Researcher: The nanobody covers a surface of loops, helices and strands on its target, a DUF4258 domain-containing protein from Cyanophyceae.

The target sequence is: MNTHKQIQQIAATDELLDQAITLTPIRKPKDLNHLQRRQQQRAISNDMIRVAIAYGQQRSDRHGAIIYTLSDRQLKTSPYAKFTDTLRGLQVICLQDFQNLQILTTYWNFDSKRKARK

The starting binder is: EVQLQASGGGFVQPGGSLRLSCAASGADFNLPAMGWFRQAPGKEREFVSAINLRIFTKHYYADSVKGRFTISRDNSKNTVYLQMNSLRAEDTATYYCAWLYILRGEPRAAYWGQGTQVTVSS

Predicted starting complex, target first:
Amino acid sequence: MNTHKQIQQIAATDELLDQAITLTPIRKPKDLNHLQRRQQQRAISNDMIRVAIAYGQQRSDRHGAIIYTLSDRQLKTSPYAKFTDTLRGLQVICLQDFQNLQILTTYWNFDSKRKARK
Amino acid sequence: EVQLQASGGGFVQPGGSLRLSCAASGADFNLPAMGWFRQAPGKEREFVSAINLRIFTKHYYADSVKGRFTISRDNSKNTVYLQMNSLRAEDTATYYCAWLYILRGEPRAAYWGQGTQVTVSS
């Protein structure tokens, strides 16, 4: 209730979130709702995905996927710093098809949780 | 830790041009946006220009510099430039590179670099 709504409220005003990016699942299996179901099961909203794309550490793999990871460092210097416990470790994996960004999957990177718990 | 190094300042006559550079260095960073603020003696630091460094590039300018200043980036993503043309005496200030974000049109610096002095005088 509160945390996802608060993130949504900030995200609505954040001009660095690329409003032109279409968050479309890449060709998925026959289950057309697959990405949405995984987002619900993992408590990942579309606004959280946009935050990861705008602020996350970006790297590419050898096959053209772009991986965005929200770490404590990126979050602490962003408008979402007070939500670091909620956002840390979010990974968004995408393909860039010229002028579009297609979402392959999202998940939590458990290695990123180590900082908060010694 | 991220370090922002501004350079390219100097002395120039009114109507002249200068090009400022901001190089970002440090471990494990991907900056979402970089930009420039300036501060004249006795005045508050004010926004000048910013550029979004992510997938879709966007440029931002304070009204006082639109049409005279152009912000750009190197393809390396680690260096941002401010081309300042048609300089005026009121552009005299220390120029600071910053890592920033923009909420409701209001730029907020999350991290400041060292400044470089620009002096416009005849």
């Amino acid at each position: 209730m509160n945390t996802h709504k608060q993130i949504q409220q900030i995200a609505a005003t954040d001009e660095l979130l690329d409003q032109a990016i279409t968050l479309t699942p890449i060709r998925k299996p026959k289950d057309l709702n697959h990405l949405q179901r995984r987002q619900q099961q993992r408590a990942i909203s579309n606004d959280m995905i946009r935050v990861a794309i705008a602020y996350g550490q970006q790297r590419s793999d050898r096959h053209g996927a772009i991986i965005y990871t929200l770490s404590d460092r990126q979050l602490k210097t962003s408008p979402y710093a007070k939500f670091t416990d909620t956002l840390r470790g979010l990974q968004v994996i995408c393909l860039q098809d010229f002028q579009n960004l297609q979402i392959l999957t999202t998940y939590w990177n458990f290695d990123s949780k180590r900082k908060a718990r010694k | 830790e991220v370090q922002l190094q501004a350079s390219g300042g100097g002395f120039v006559q009114p109507g002249g041009s200068l090009r400022l550079s901001c190089a970002a260095s440090g471990a494990d960073f991907n900056l979402p946006a970089m930009g420039w603020f300036r501060q004249a003696p006795g005045k508050e630091r004010e926004f000048v220009s910013a550029i979004n460094l992510r997938i879709f590039t966007k440029h931002y300018y304070a009204d006082s510099v639109k049409g005279r200043f152009t912000i750009s980036r190197d393809n390396s993503k680690n260096t941002v430039y401010l081309q300042m043309n048609s300089l005026r005496a009121e552009d005299t200030a220390t120029y600071y590179c910053a890592w920033l974000y923009i909420l409701r049109g209001e730029p907020r610096a999350a991290y400041w670099g060292q400044g470089t002095q620009v002096t416009v005088s005849s």

Where do its loops sit?

Modeller: CDR1 lies against target Leu16, Tyr55 and Gln58, while CDR2 reaches Ile53 to Gly56 and Leu101. CDR3 follows target Thr13 to Leu16 and touches the Thr77 to Pro79 loop. Binder numbering is sequential, not an antibody scheme. All structures and outcomes here come from computer predictions of the interface, not from measurements.

Researcher: What does the replacement I55Q in CDR2 do?

Modeller: It scores above the starting design and becomes the baseline. Binder Ile55 rests on target Leu101, whereas glutamine lies against target Ile53 and hydrogen-bonds to its backbone. Binder Tyr111 also picks up target Thr77. The site seems to reward a side chain that can both pack and hydrogen-bond.

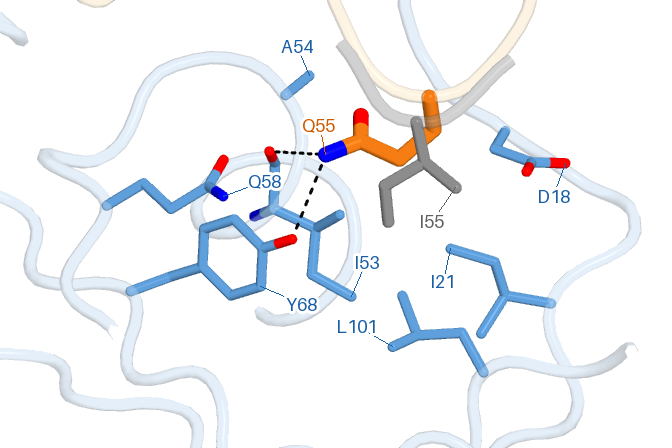
I55Q near target Ile53 and Leu101, with the old side chain gray, the new one orange and target residues blue. In every panel, a dashed line is a polar contact in that particular model; the text follows the consensus of the predictions, so the two can differ.

Researcher: And P32V+N52W+F56Y, across CDR1 and CDR2?

Modeller: That design scores far below the baseline and has no reliable placement on the target. In the baseline, binder Pro32 sits on target Leu16 and Tyr55, Asn52 grazes target Glu15 and Leu16, and Phe56 lies on target Leu17 and Asp18. Tryptophan might crowd that loop, but the replacements can't be separated here.

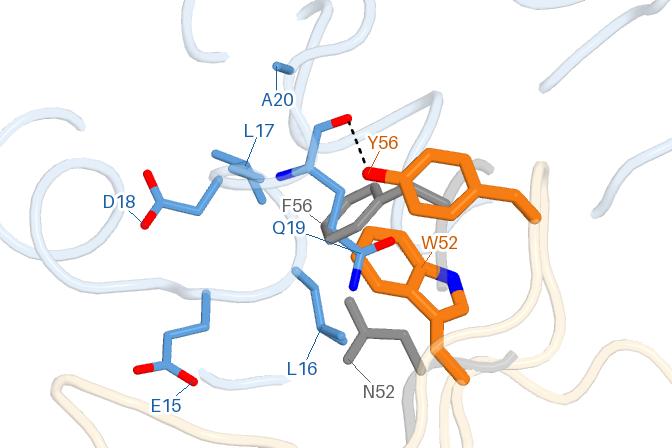
N52W and F56Y beside target Glu15 to Ala20.

Researcher: What about I102K in CDR3?

Modeller: Predicted affinity decreases sharply, and the docking becomes uncertain. Binder Ile102 pairs backbone to backbone with target Glu15 and packs against it. Lysine looks like a natural partner for glutamate, but the branched, nonpolar isoleucine may be what holds this stretch in place.

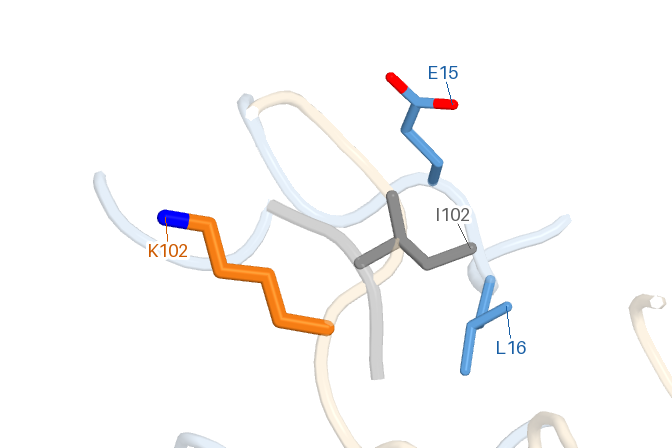
I102K laid onto the baseline pose, near target Glu15 and Leu16.

Researcher: How does N30P+R54K+W99H fare, with a replacement in each CDR?

Modeller: It outperforms the baseline in silico and takes its place. Binder Asn30 touches target Gln57 and Gln58, hydrogen-bonding to the latter's backbone, while proline only brushes target Gln74 and Thr77. Binder Lys54 packs on target Ala54 and keeps arginine's hydrogen bond to the Gly56 backbone, losing those to Ile53 and Ala54. Binder Trp99 only skims target Thr77, and histidine has no lasting contact.

Elsewhere, binder Leu31 meets target Tyr55, framework Tyr60 hydrogen-bonds to the target Glu15 backbone, Gln55 shifts from target Ile53 to Leu101, and Ala110 leaves target Thr77. The gain may come from this resettling, and no single replacement can be credited.

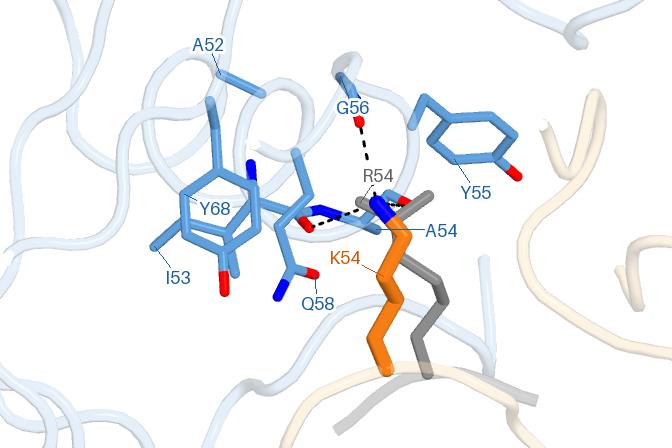
R54K beside target Ile53, Ala54 and Gly56.

Researcher: What happens with D28S+K54R+G105K?

Modeller: It scores level with the baseline, which stays. Serine loses binder Asp28's faint contacts with target Gln57, Arg73 and Gln74. Arginine at binder position 54 regains the backbone hydrogen bonds to target Ile53 and Ala54, and binder Lys105 bonds to target Glu15 through its backbone, just as glycine does. Extra hydrogen bonds bring no net gain here, though opposing effects could cancel.

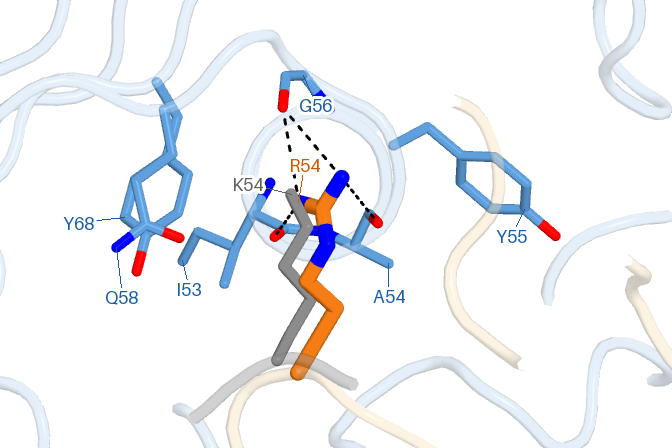
K54R beside target Ile53 to Gly56.

Researcher: And Y101H in CDR3?

Modeller: It is predicted to diminish binding. Binder Tyr101 spans target Tyr55, Ser78 and Pro79, but histidine reaches only Pro79. The smaller, more polar ring probably can't bridge the helix and the loop.

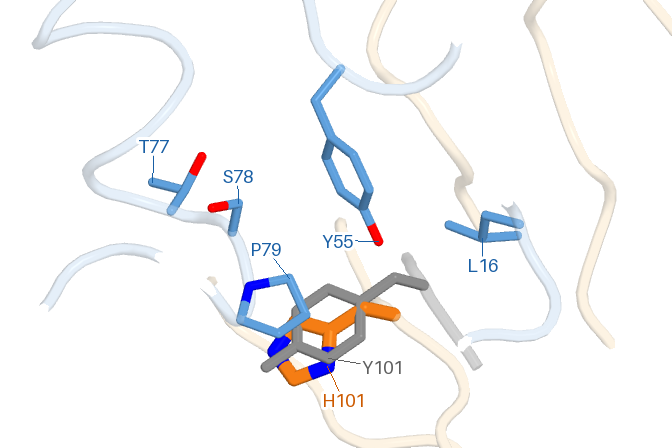
Y101H near target Tyr55, Ser78 and Pro79.

Researcher: What does P32R+Q55R+Y101R give?

Modeller: A design far below the baseline in score, with no dependable pose. In the baseline, binder Pro32 and Tyr101 both lean on target Tyr55, while binder Gln55 hydrogen-bonds to target Tyr68 and touches Leu101. Long, charged side chains plausibly suit these partly nonpolar sites poorly, though this design can't say which matters.

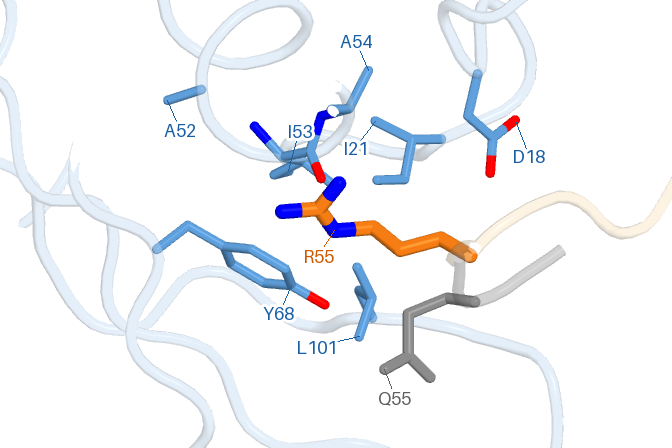
Q55R laid onto the baseline pose, near target Ile53, Tyr68 and Leu101.

Researcher: How about L103G in CDR3?

Modeller: Predicted affinity decreases steeply, and no trustworthy complex emerges. Binder Leu103 lies against target Asp14 and Pro79. Glycine removes that side chain and probably loosens a stretch whose neighbours make backbone hydrogen bonds to the target.

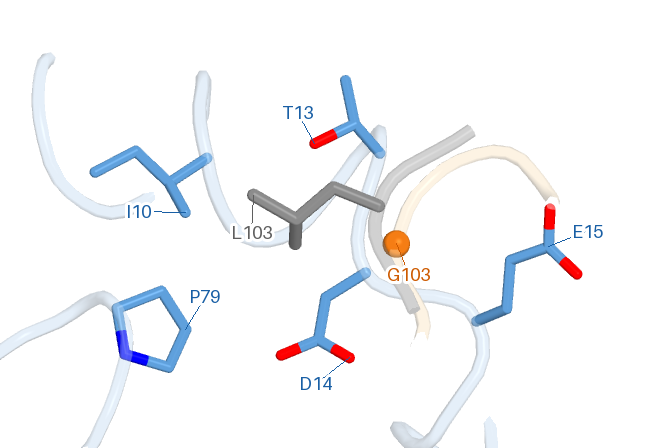
L103G laid onto the baseline pose, near target Asp14 and Pro79.

Researcher: And Q55Y in CDR2?

Modeller: It is predicted to boost binding, and it becomes the baseline. Binder Gln55 hydrogen-bonds to target Tyr68 and touches Leu101. Tyrosine instead hydrogen-bonds to target Asp18 and packs against Asp18, Ile53, Gln96, Gln99 and Leu101. A broad ring with a polar tip appears well matched to this mixed surface.

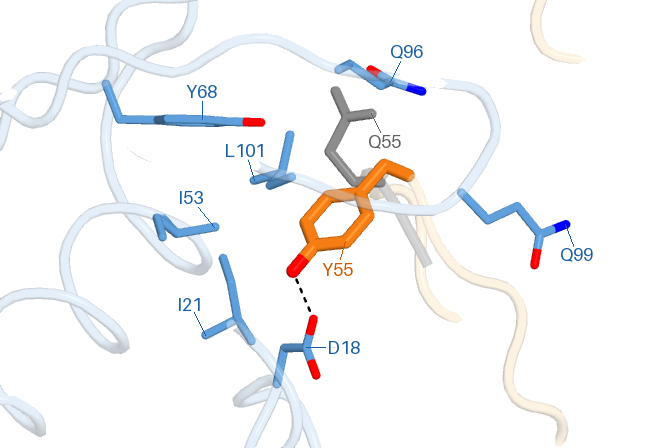
Q55Y among target Asp18, Ile53, Gln96, Gln99 and Leu101.

Researcher: What about P32M in CDR1?

Modeller: It underperforms badly in silico, leaving the binder's position unresolved. Binder Pro32 nestles against target Leu16 and Tyr55. Methionine is nonpolar too, so the site may need proline's compact shape or its restraint on the backbone.

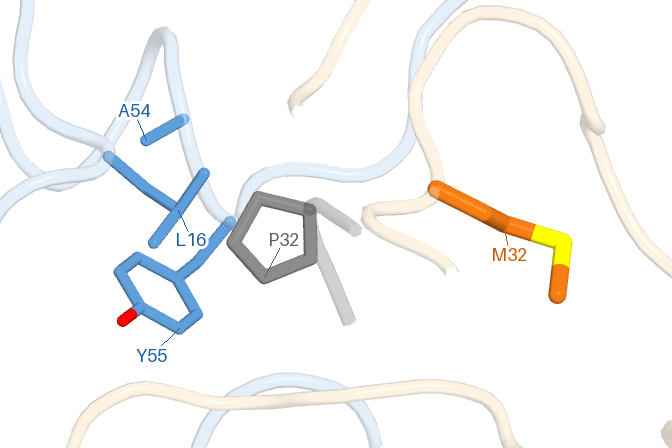
P32M laid onto the baseline pose, near target Leu16 and Tyr55.

Researcher: What does Y55I, restoring the binder's original residue, do?

Modeller: Predicted affinity decreases. Isoleucine keeps target Gln96 and Leu101 but gives up Ile53, Gln99 and the hydrogen bond to Asp18. Binder Tyr60 also stops packing on target Glu15. Binder Asp28 and Phe56 pick up target Gln57 and Gln99 respectively, apparently without making up the loss. This again suggests that position 55 wants a hydrogen-bonding group.

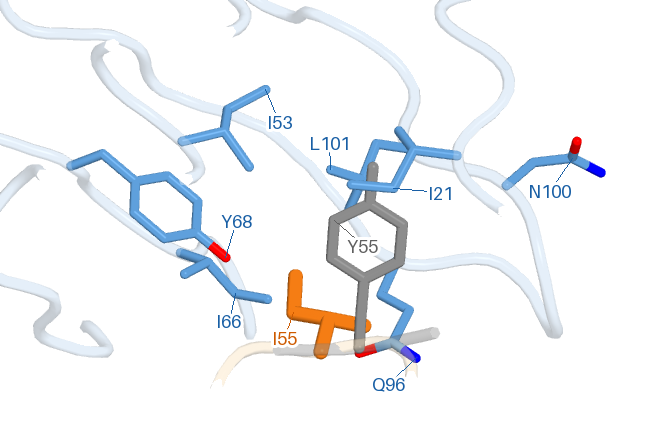
Y55I near target Ile53, Gln96 and Leu101.

Researcher: And L103V?

Modeller: It scores about even with the baseline, so leucine stays. Valine keeps target Asp14 and Pro79 and adds Ile10. Around it, binder Lys58 gains a salt bridge to target Glu15, while Gly105 loses its hydrogen bond there. Taken with the glycine result, this suggests the site needs some nonpolar bulk but tolerates different shapes.

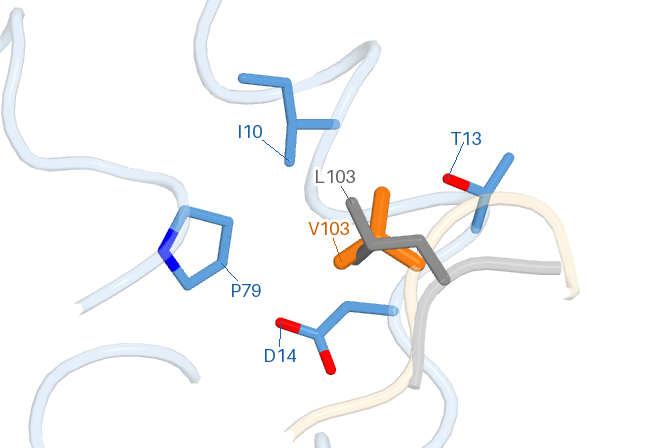
L103V near target Ile10, Asp14 and Pro79.

Researcher: What does P32V do alone?

Modeller: It scores far below the baseline. The pose shifts, and valine loses target Leu16 and hardly reaches target Tyr55. Binder Leu31, Tyr55 and Tyr60 lose their packing on target Tyr55, Gln99 and Glu15, respectively. Valine is close to proline in size, so the ring itself seems to matter. This replacement could also account for the result with P32V+N52W+F56Y.

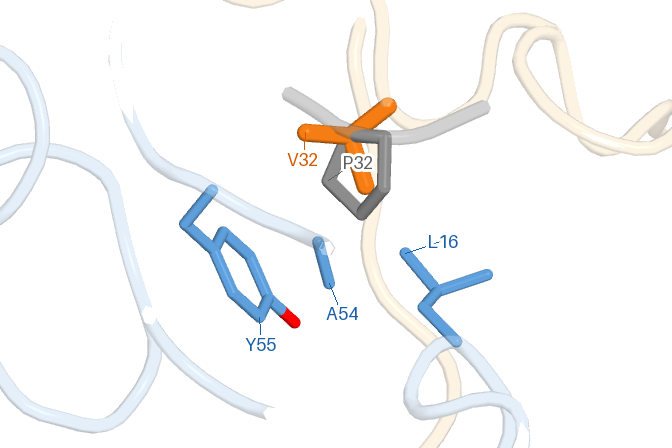
P32V near target Leu16 and Tyr55.

Researcher: And P32R alone?

Modeller: It is predicted to diminish binding greatly. Arginine still touches target Tyr55 and forms hydrogen bonds to target Thr77 and the Gln74 backbone. However, it leaves target Leu16, and binder Leu31 comes off target Tyr55. The new polar contacts don't seem to replace proline's close fit.

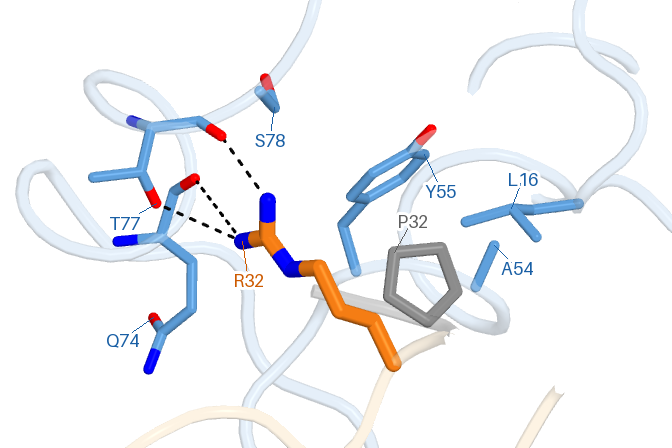
P32R near target Leu16, Tyr55, Gln74 and Thr77.

Researcher: How does Y111L in CDR3 fare?

Modeller: Predicted affinity is essentially unchanged, and the baseline stands. Binder Tyr111 rests on target Thr77, while leucine makes no persistent contact, so that packing probably contributes little.

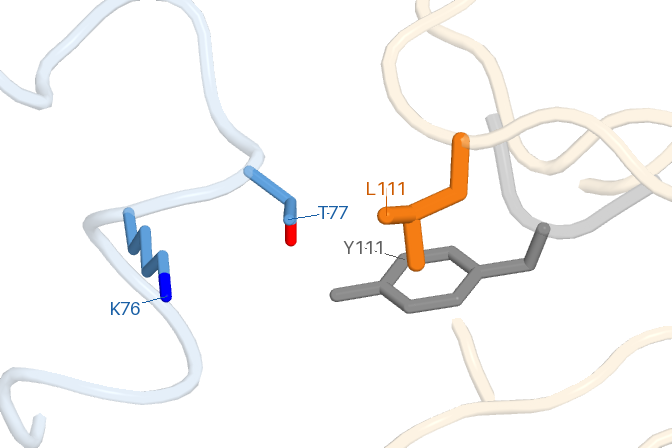
Y111L near target Lys76 and Thr77.

Researcher: What about R104P in CDR3?

Modeller: The design underperforms heavily in silico and finds no convincing pose. Binder Arg104 packs on target Thr13 and pairs with it backbone to backbone. Proline lacks an amide hydrogen and restricts the chain, and either feature could disrupt that pairing.

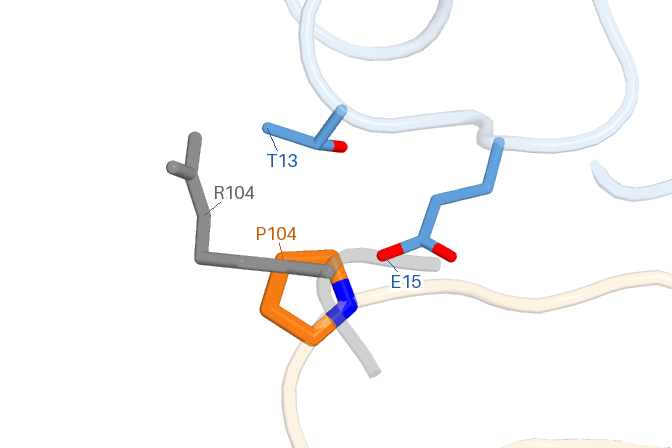
R104P near target Thr13 and Glu15.

Researcher: And R104S?

Modeller: That design scores on a par with the baseline, so arginine remains. Serine loses the packing on target Thr13 but keeps the backbone hydrogen bond. Set beside proline, it points to the main chain as what matters here.

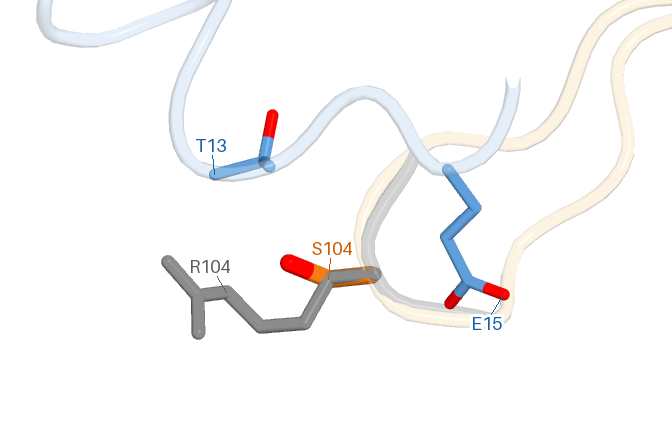
R104S near target Thr13 and Glu15.

Researcher: What does D28W in CDR1 do?

Modeller: It is predicted to leave binding much the same, and it isn't kept. Binder Asp28 forms a salt bridge with target Arg73, and tryptophan packs against that arginine instead. Either the contacts are comparable or the position matters little.

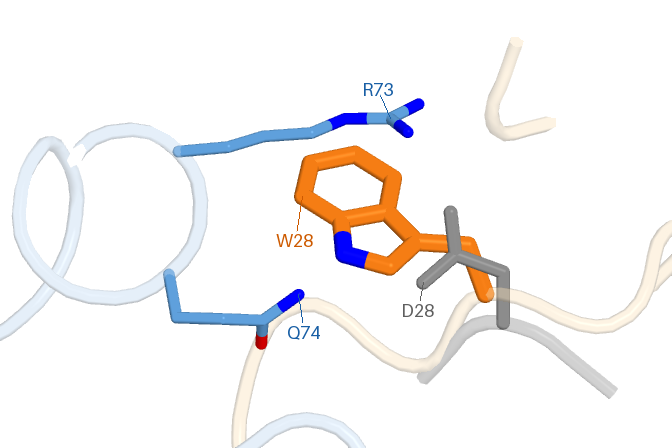
D28W near target Arg73 and Gln74.

Researcher: Which design is best overall?

Modeller: The one carrying N30P+R54K+I55Y+W99H relative to the start. It scores far above the starting design, and its interface is confidently predicted.

Its sequence is: EVQLQASGGGFVQPGGSLRLSCAASGADFPLPAMGWFRQAPGKEREFVSAINLKYFTKHYYADSVKGRFTISRDNSKNTVYLQMNSLRAEDTATYYCAHLYILRGEPRAAYWGQGTQVTVSS

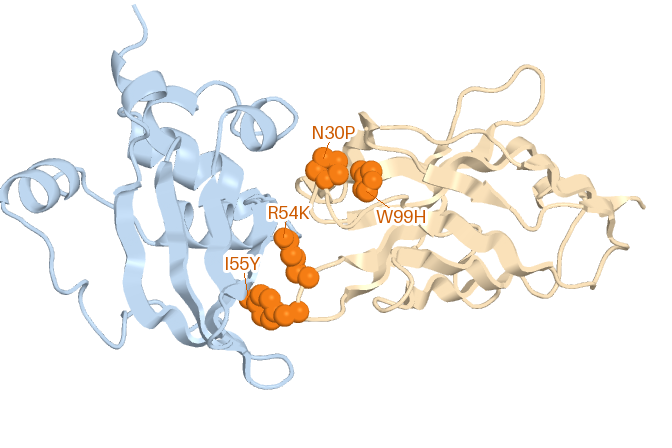
The final complex, with the target pale blue, the binder pale orange and the side chains that differ from the start as orange spheres.

Researcher: So what does this target want from a binder?

Modeller: The predictions favor proline at binder position 32, against target Leu16 and Tyr55. They favor tyrosine at binder position 55, packing between target Ile53 and Leu101 and hydrogen-bonding to Asp18. In CDR3 they favor Tyr101 bridging target Tyr55 and Pro79, Ile102 on target Glu15, and leucine or valine at 103 on target Asp14 and Pro79. The backbone at binder positions 102 and 104 should stay free to pair with target Glu15 and Thr13.

Binder positions 28 and 111 look tolerant, as does the side chain at 104. The predictions argue against valine, methionine or arginine at 32, isoleucine at 55, histidine at 101, lysine at 102, glycine at 103 and proline at 104.